# Designing a minibinder for a Flavobacteriaceae DUF4625 protein

The site on this DUF4625 domain-containing protein from Flavobacteriaceae posed a mixed chemical problem. Its strands and loops set aromatic rings, which favor burial, beside lysines, which favor water or an opposite charge, and a 64-residue binder had to accommodate both. All structures and outcomes below were computed, and none was measured.

Target sequence: MKKLMYLSVVSVIMALTACNKDEVNESMDFQQDEKTGQVEIIDSKENKNLVIGIAPGLYGPKKVKALKNVTYAYHGHPTALNNIPPNKRRYKIYFQVKNPAKPDVEWDPVDSFEVDSNITSLKFPKFGTNNKAKWRIIYSMYHKNNSFFTYSFKKKVTVINN

Starting binder: MSERLRRAIEADRRFLRGEDDDDNAPVLLAFFEAPLSPEERRVLREFDQERRRYLGDPPAPPPQ

A model of the two together, with the target as the first chain:
């Protein structure tokens, strides 16, 4: 049906990362030695202005600078949302990196976090010795009382170490 | 084991392995309303262990 194909007005709202920093495109911000290999969760907030008809998916930037605040938004599939009441919804984000010594379909787990809601602001660390690293995010929603069944989306993200 | 459960497990394996490497790839549909047989519960627990290993989650508690 065409209603599941509506393009998201919520994309504009996903820029609500007002809690701390500049969505900086600065390429020279590698001034300090941060904790290598750890993702930093800054904030997680439910999007109160969600618009009906937004396609299910994981929304956010596909190319980011390490150590910069970025935001990802999980927009649930209507079937999952109908079957999990808001107070029973739980979210988890998994972070993986590509290891070039392994088959292309394998990803190495790095971090995971239980998060408060479907919108999460975070920073990627510098990772590896190259000027960029290939990451993958899996953002999952599940029922607090029945975690065997999860509704997940994934997104590949290139993180620039500069 | 029901074919619906088998298909859901296989779809989730493909999702995790990145064989469906599209952004916003399809998600595993939950079996919310159907009673599960003892065999189906065992299969789901075994798959949950596999998924946890792949994602880096702690192992599930042992079955009772």
């Amino acid at each position: 049906m065409k209603k599941l194909m509506y393009l998201s007005v919520v994309s504009v709202i996903m820029a609500l990362t007002a809690c701390n920093k500049d969505e900086v495109n600065e390429s020279m911000d590698f001034q300090q030695d941060e904790k290598t290999g750890q993702v930093e969760i800054i904030d997680s907030k439910e999007n109160k202005n969600l618009v009906i008809g937004i396609a299910p998916g994981l929304y956010g930037p596909k190319k980011v600078k390490a150590l910069k605040n970025v935001t990802y938004a999980y927009h649930g599939h209507p079937t999952a949302l109908n079957n999990i009441p808001p107070n029973k919804r739980r979210y988890k984000i998994y972070f993986q990196v590509k290891n070039p010594a392994k088959p292309d379909v394998e990803w190495d787990p790095v971090d995971s976090f239980e998060v408060d809601s479907n919108i999460t602001s975070l920073k990627f660390p510098k990772f590896g010795t190259n000027n960029k690293a290939k990451w993958r995010i899996i953002y999952s929603m599940y029922h607090k009382n029945n975690s065997f069944f999860t509704y997940s989306f994934k997104k590949k993200v290139t993180v620039i170490n500069n | 084991m029901s074919e619906r459960l088998r298909r859901a497990i296989e779809a989730d394996r493909r999702f995790l392995r990145g064989e469906d490497d599209d952004d916003n790839a399809p998600v595993l549909l939950a079996f919310f309303e159907a009673p599960l047989s003892p065999e189906e519960r065992r299969v789901l627990r075994e798959f949950d262990q596999e998924r946890r290993r792949y994602l880096g989650d702690p192992p599930a508690p042992p079955p009772q």

The binder comprised two helices with loops and a short strand between them. Each round applied one or more changes to the current lead, the best design up to that point.

## 1. Arg51→Met

Benchmarked against the starting design, the Arg51→Met variant ranked far lower for predicted binding and was discarded. In the binder's second helix, Arg51 had hydrogen-bonded to the target's Thr150 and Phe148 backbone. Methionine cannot donate such bonds, which may explain the loss, although the variant could not be placed reliably on the target.

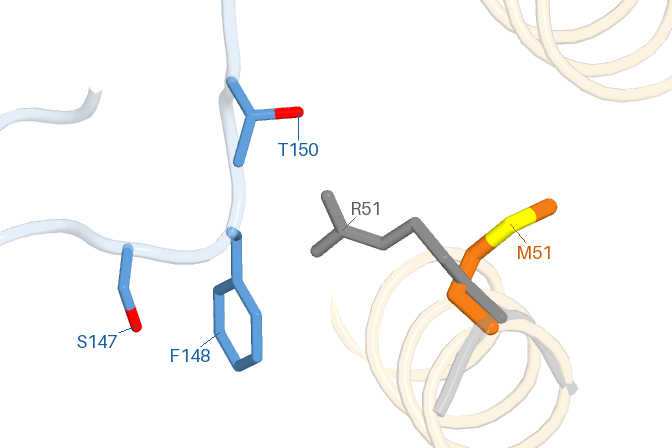
Arg51→Met overlaid on the earlier pose, with the old side chain gray, the new one orange and target Ser147, Phe148 and Thr150 blue. Dashes in these pictures mark polar contacts in a single prediction; the description keeps to bonds found in a majority of the models.

## 2. Tyr54→Phe

Making Tyr54→Phe in the second helix left predicted binding about level, and the lead stood. The tyrosine had only grazed the target, including Gln96 and Trp107, and phenylalanine still brushed Gln96 in a shifted pose. The hydroxyl apparently contributed little.

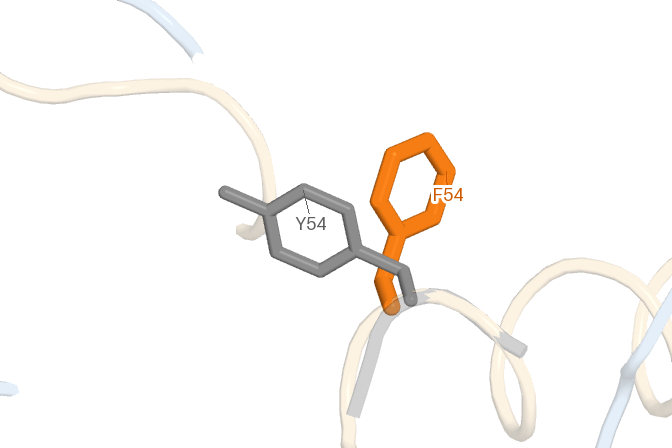
Tyr54→Phe, with the old binder overlaid on the new pose and no target residue near enough to draw.

## 3. Asp12→Glu

Predicted binding after Asp12→Glu improved, and the variant became the current lead. Neither acid made a steady target contact from this first-helix position. Glutamate generally suits helices better, but the contacts did not explain the gain: the pose shifted and binder Phe32 left target Asn83.

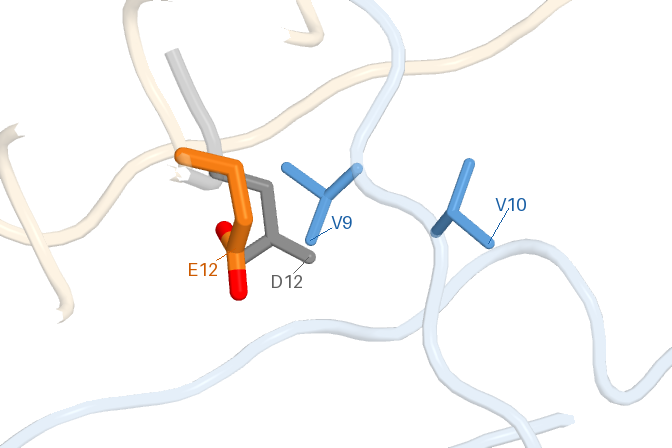
Asp12→Glu, shown with target Val9 and Val10.

## 4. Phe32→Tyr and Asp57→Asn

With the loop changes Phe32→Tyr and Asp57→Asn, the binder was predicted to associate less readily, and both were dropped. Phe32 had packed against target Phe149, while Asp57 had formed a salt bridge with target Lys92 and both hydrogen-bonded and packed with Tyr94. Neither replacement held a steady contact. Losing the charge pair was a plausible cause, but the two changes were not separated.

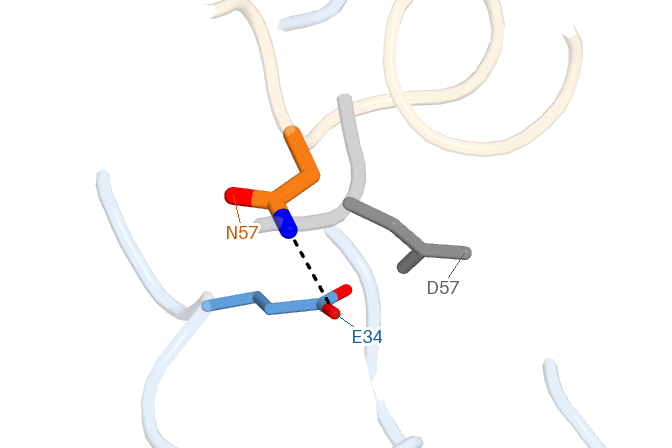
Asp57→Asn beside target Glu34, with the old binder overlaid on the new pose.

## 5. Leu5→Ile and Asp57→Glu

Against the current lead, the variant with Leu5→Ile and Asp57→Glu ranked about equally for predicted binding and was not retained. Position 5, in the first helix, made no steady contact with either side chain. Glu57 preserved the negative charge and all of aspartate's interactions with target Lys92 and Tyr94.

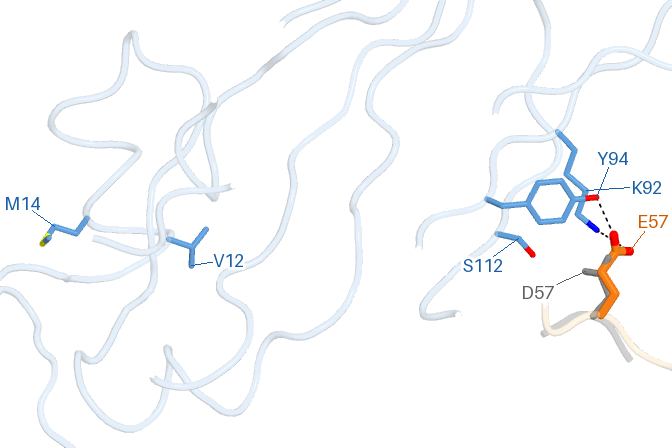
Asp57→Glu among target residues including Lys92, Tyr94 and Ser112.

## 6. Asp57→Glu

When Asp57→Glu was made alone, predicted binding stayed put, as did the lead. The contacts with target Lys92 and Tyr94 survived a shift in pose, suggesting that this loop position could accommodate an acid of either length.

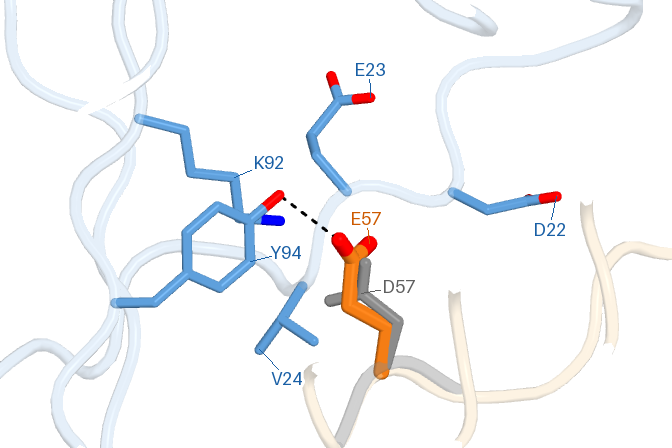
Asp57→Glu with target residues including Lys92 and Tyr94, the old binder overlaid on the new pose.

## 7. Arg7→Trp, Phe32→Ile and Arg51→Asn

Predicted binding deteriorated after Arg7→Trp, Phe32→Ile and Arg51→Asn, and the set was rejected. Position 7, in the first helix, had no steady partner before or after. Ile32 traded target Phe149 for Asn83 and Tyr151, and Asn51 lost arginine's by then faint contact with target Thr150. Binder Phe15 also left target Ile138, so no single cause could be assigned.

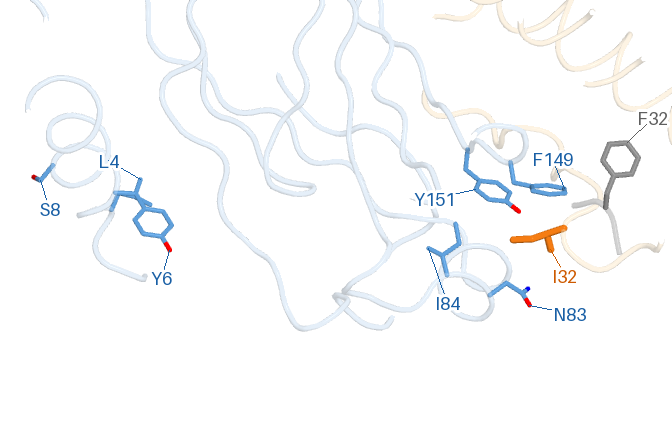
Phe32→Ile among target residues including Asn83, Phe149 and Tyr151.

## 8. Ser2→Ile, Glu33→Pro and Asp57→Glu

The variant carrying Ser2→Ile, Glu33→Pro and Asp57→Glu was expected to associate about as readily as the current lead, which was kept. Position 2, in the first helix, remained without a steady contact, and Pro33 gave up the loop's packing against target Lys3 at no evident net cost. Glu57 again engaged target Lys92 and Tyr94.

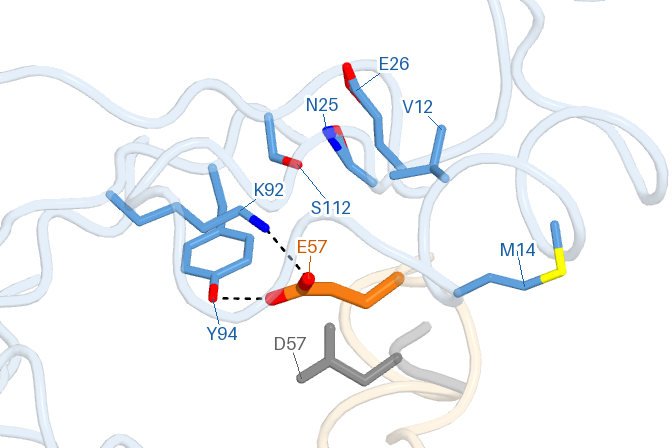
Asp57→Glu with nearby target residues, including Lys92, Tyr94 and Ser112.

## 9. Leu28→Glu

Compared with the current lead, the Leu28→Glu variant ranked higher for predicted binding and replaced it. On the binder's strand, leucine had made only glancing contact with target Tyr151, and glutamate made no steady contact. The pose moved, but no new interaction accounted for the gain.

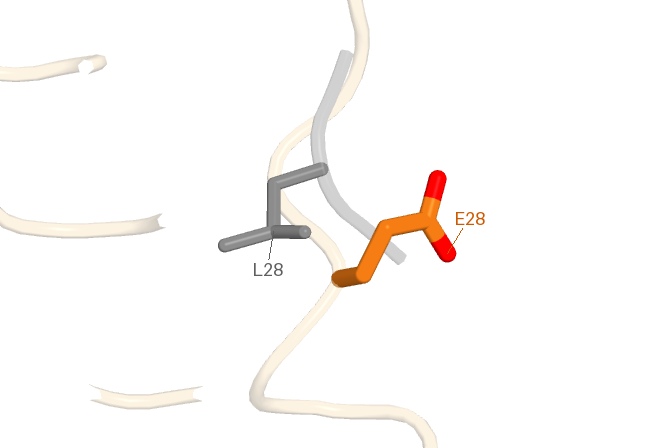
Leu28→Glu, with the old binder overlaid on the new pose and no target residue within drawing range.

## 10. Gly18→Ser

Introducing Gly18→Ser in the loop after the first helix left predicted binding much the same, and it was not adopted. Where glycine had skimmed target Arg136 and Lys154, serine hydrogen-bonded to both through its backbone, and binder Glu19 gained contacts including a salt bridge with target Lys98. These gains may have been offset as binder Asn24 left target Gly57 and Leu58, and binder Leu44 left target Phe148.

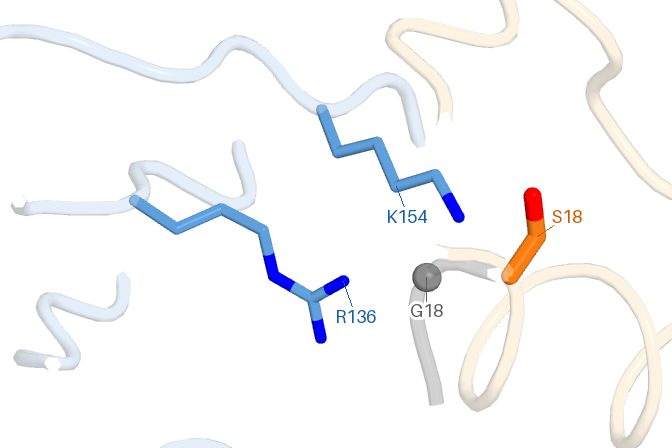
Gly18→Ser beside target Arg136 and Lys154.

## 11. Leu29→Tyr

Binding after Leu29→Tyr was predicted to weaken, so leucine stayed. This strand residue had packed against target Phe148 and Phe149, whereas tyrosine packed against Tyr151 and hydrogen-bonded to the Ser152 backbone. Binder Ala30 lost its backbone bond to target Tyr151, suggesting that the larger ring had displaced the strand.

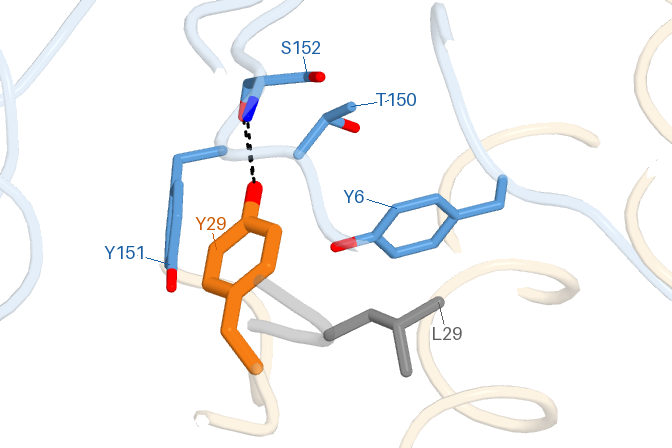
Leu29→Tyr with target Tyr6, Thr150, Tyr151 and Ser152, the old binder overlaid on the new pose.

## 12. Pro59→Met

The Pro59→Met variant was predicted to associate less readily than the current lead and was set aside. Neither residue steadily touched the target from the binder's tail. Proline may have stiffened the chain near Asp57, but the contacts offered no explanation.

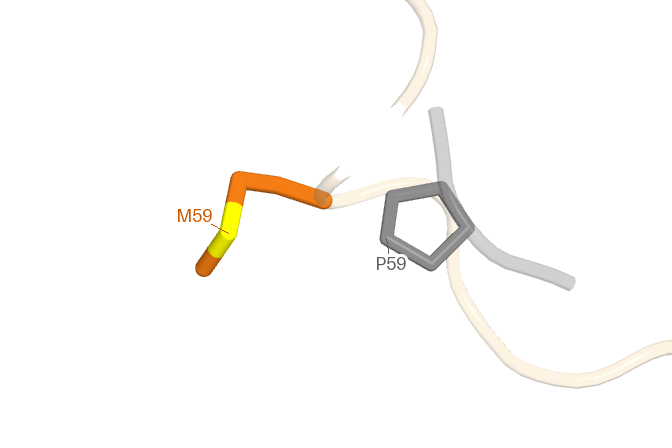
Pro59→Met, with the old binder overlaid on the new pose and no target residue close enough to show.

## 13. Phe15→Asn

Benchmarked against the current lead, the Phe15→Asn variant ranked far lower for predicted binding and was discarded. From the first helix, Phe15 had packed against target Ile138, Ser152, Phe153 and Lys154, with a backbone hydrogen bond to the lysine. Asparagine reached only Lys154, and binder Ala30 and Leu44 lost contacts too. A small polar amide probably could not replace the ring on this largely nonpolar patch.

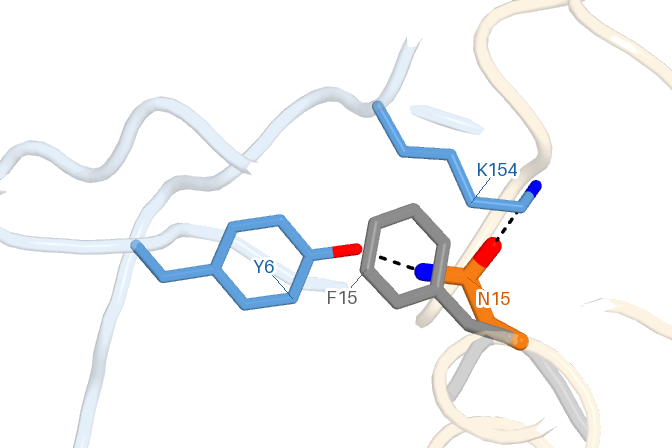
Phe15→Asn beside target Tyr6 and Lys154, with the old binder overlaid on the new pose.

## 14. Ala30→Trp, Gln49→Tyr and Arg53→His

Making Ala30→Trp, Gln49→Tyr and Arg53→His lowered predicted binding, and none was kept. Positions 49 and 53, in the second helix, had no steady contacts in either form. On the strand, Ala30 had packed against target Phe149 and Tyr151 and bonded to the latter through its backbone, all of which tryptophan lost. Excess bulk was a plausible cause, though it was not tested alone.

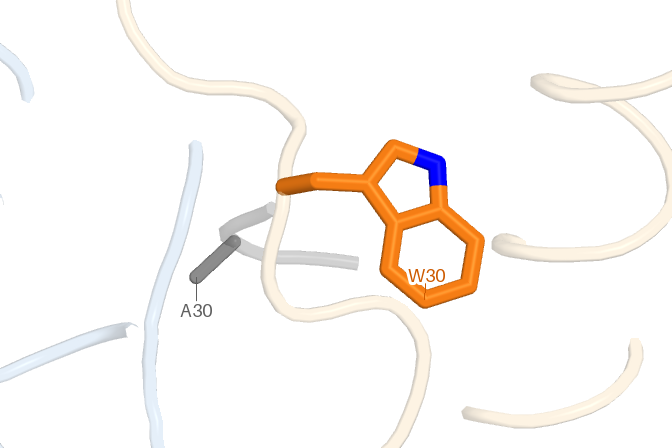
Ala30→Trp, with the old binder overlaid on the new pose and no target residue near enough to appear.

## 15. Glu28→Leu and Pro35→Asp

Predicted binding improved after Glu28→Leu and Pro35→Asp, giving a new lead. The restored leucine packed against target Tyr151, while loop position 35 still lacked a steady contact. In the shifted pose, binder Val27, Leu29 and Ala30 formed backbone-to-backbone hydrogen bonds with target Ser152, Thr150 and Phe148, respectively, as paired strands do. This pairing may have underlain the gain, but leucine could not be credited alone, particularly as its removal had helped in round 9.

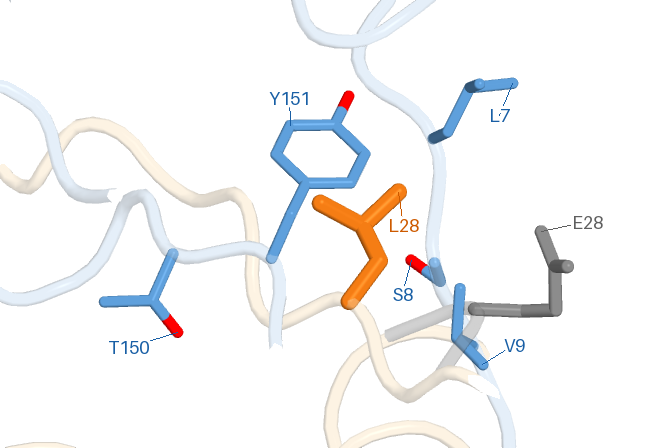
Glu28→Leu with target residues including Thr150 and Tyr151.

## 16. Ser2→Ile, Leu28→Phe and Tyr54→Arg

With Ser2→Ile, Leu28→Phe and Tyr54→Arg, the binder was predicted to associate more readily, and all three were kept. Ile2 made no steady contact, and Phe28 continued the packing against target Tyr151, now between two rings. Tyr54 had hydrogen-bonded to the target's Val105 backbone, whereas Arg54 bonded to Gln96 through its own backbone. Binder Asp21 also gained a salt bridge with target Lys154. The individual contributions remained unresolved.

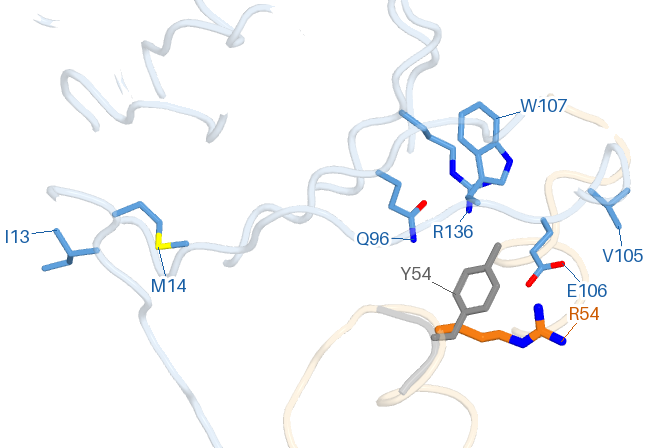
Tyr54→Arg among target residues including Gln96, Val105, Trp107 and Arg136.

## What the target wants from a binder

The design from round 16 was the best overall, with a confidently modelled interface and predicted binding far better than the start. It carried Ser2→Ile, Asp12→Glu, Leu28→Phe, Pro35→Asp and Tyr54→Arg.

Final binder: MIERLRRAIEAERRFLRGEDDDDNAPVFLAFFEADLSPEERRVLREFDQERRRRLGDPPAPPPQ

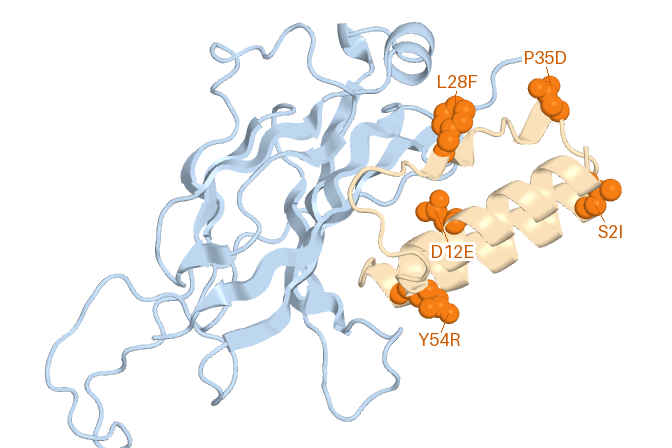
The final complex, with the target pale blue, the binder pale orange and side chains differing from the start as orange spheres.

The predictions favored a large hydrophobic residue at binder position 15, where phenylalanine covered target Ile138 and Ser152 to Lys154. They also favored a strand at binder positions 27 to 31, paired with the target backbone from Phe148 to Ser152, with leucine at 29 and probably a small side chain at 30. Binder Phe28 met target Tyr151 and binder Phe32 met target Phe149, although position 28 showed no consistent need for a hydrophobe. Binder Leu44 and Asp48 lay against target Phe148.

Around this core, the preferred models placed binder Asp21 at target Lys154, binder Asp23 at target Lys62 and Lys155, and either acid at binder position 57 against target Lys92 and Tyr94. Arginine was favored at binder position 51, finally bonding to the target's Ser147 backbone.

The predictions argued most strongly against asparagine at binder position 15 and methionine at 51, and also against tyrosine at 29 and methionine at 59. Enlarging Ala30, replacing Phe32 and neutralizing Asp57 appeared unfavorable as well, but were tested only alongside other changes.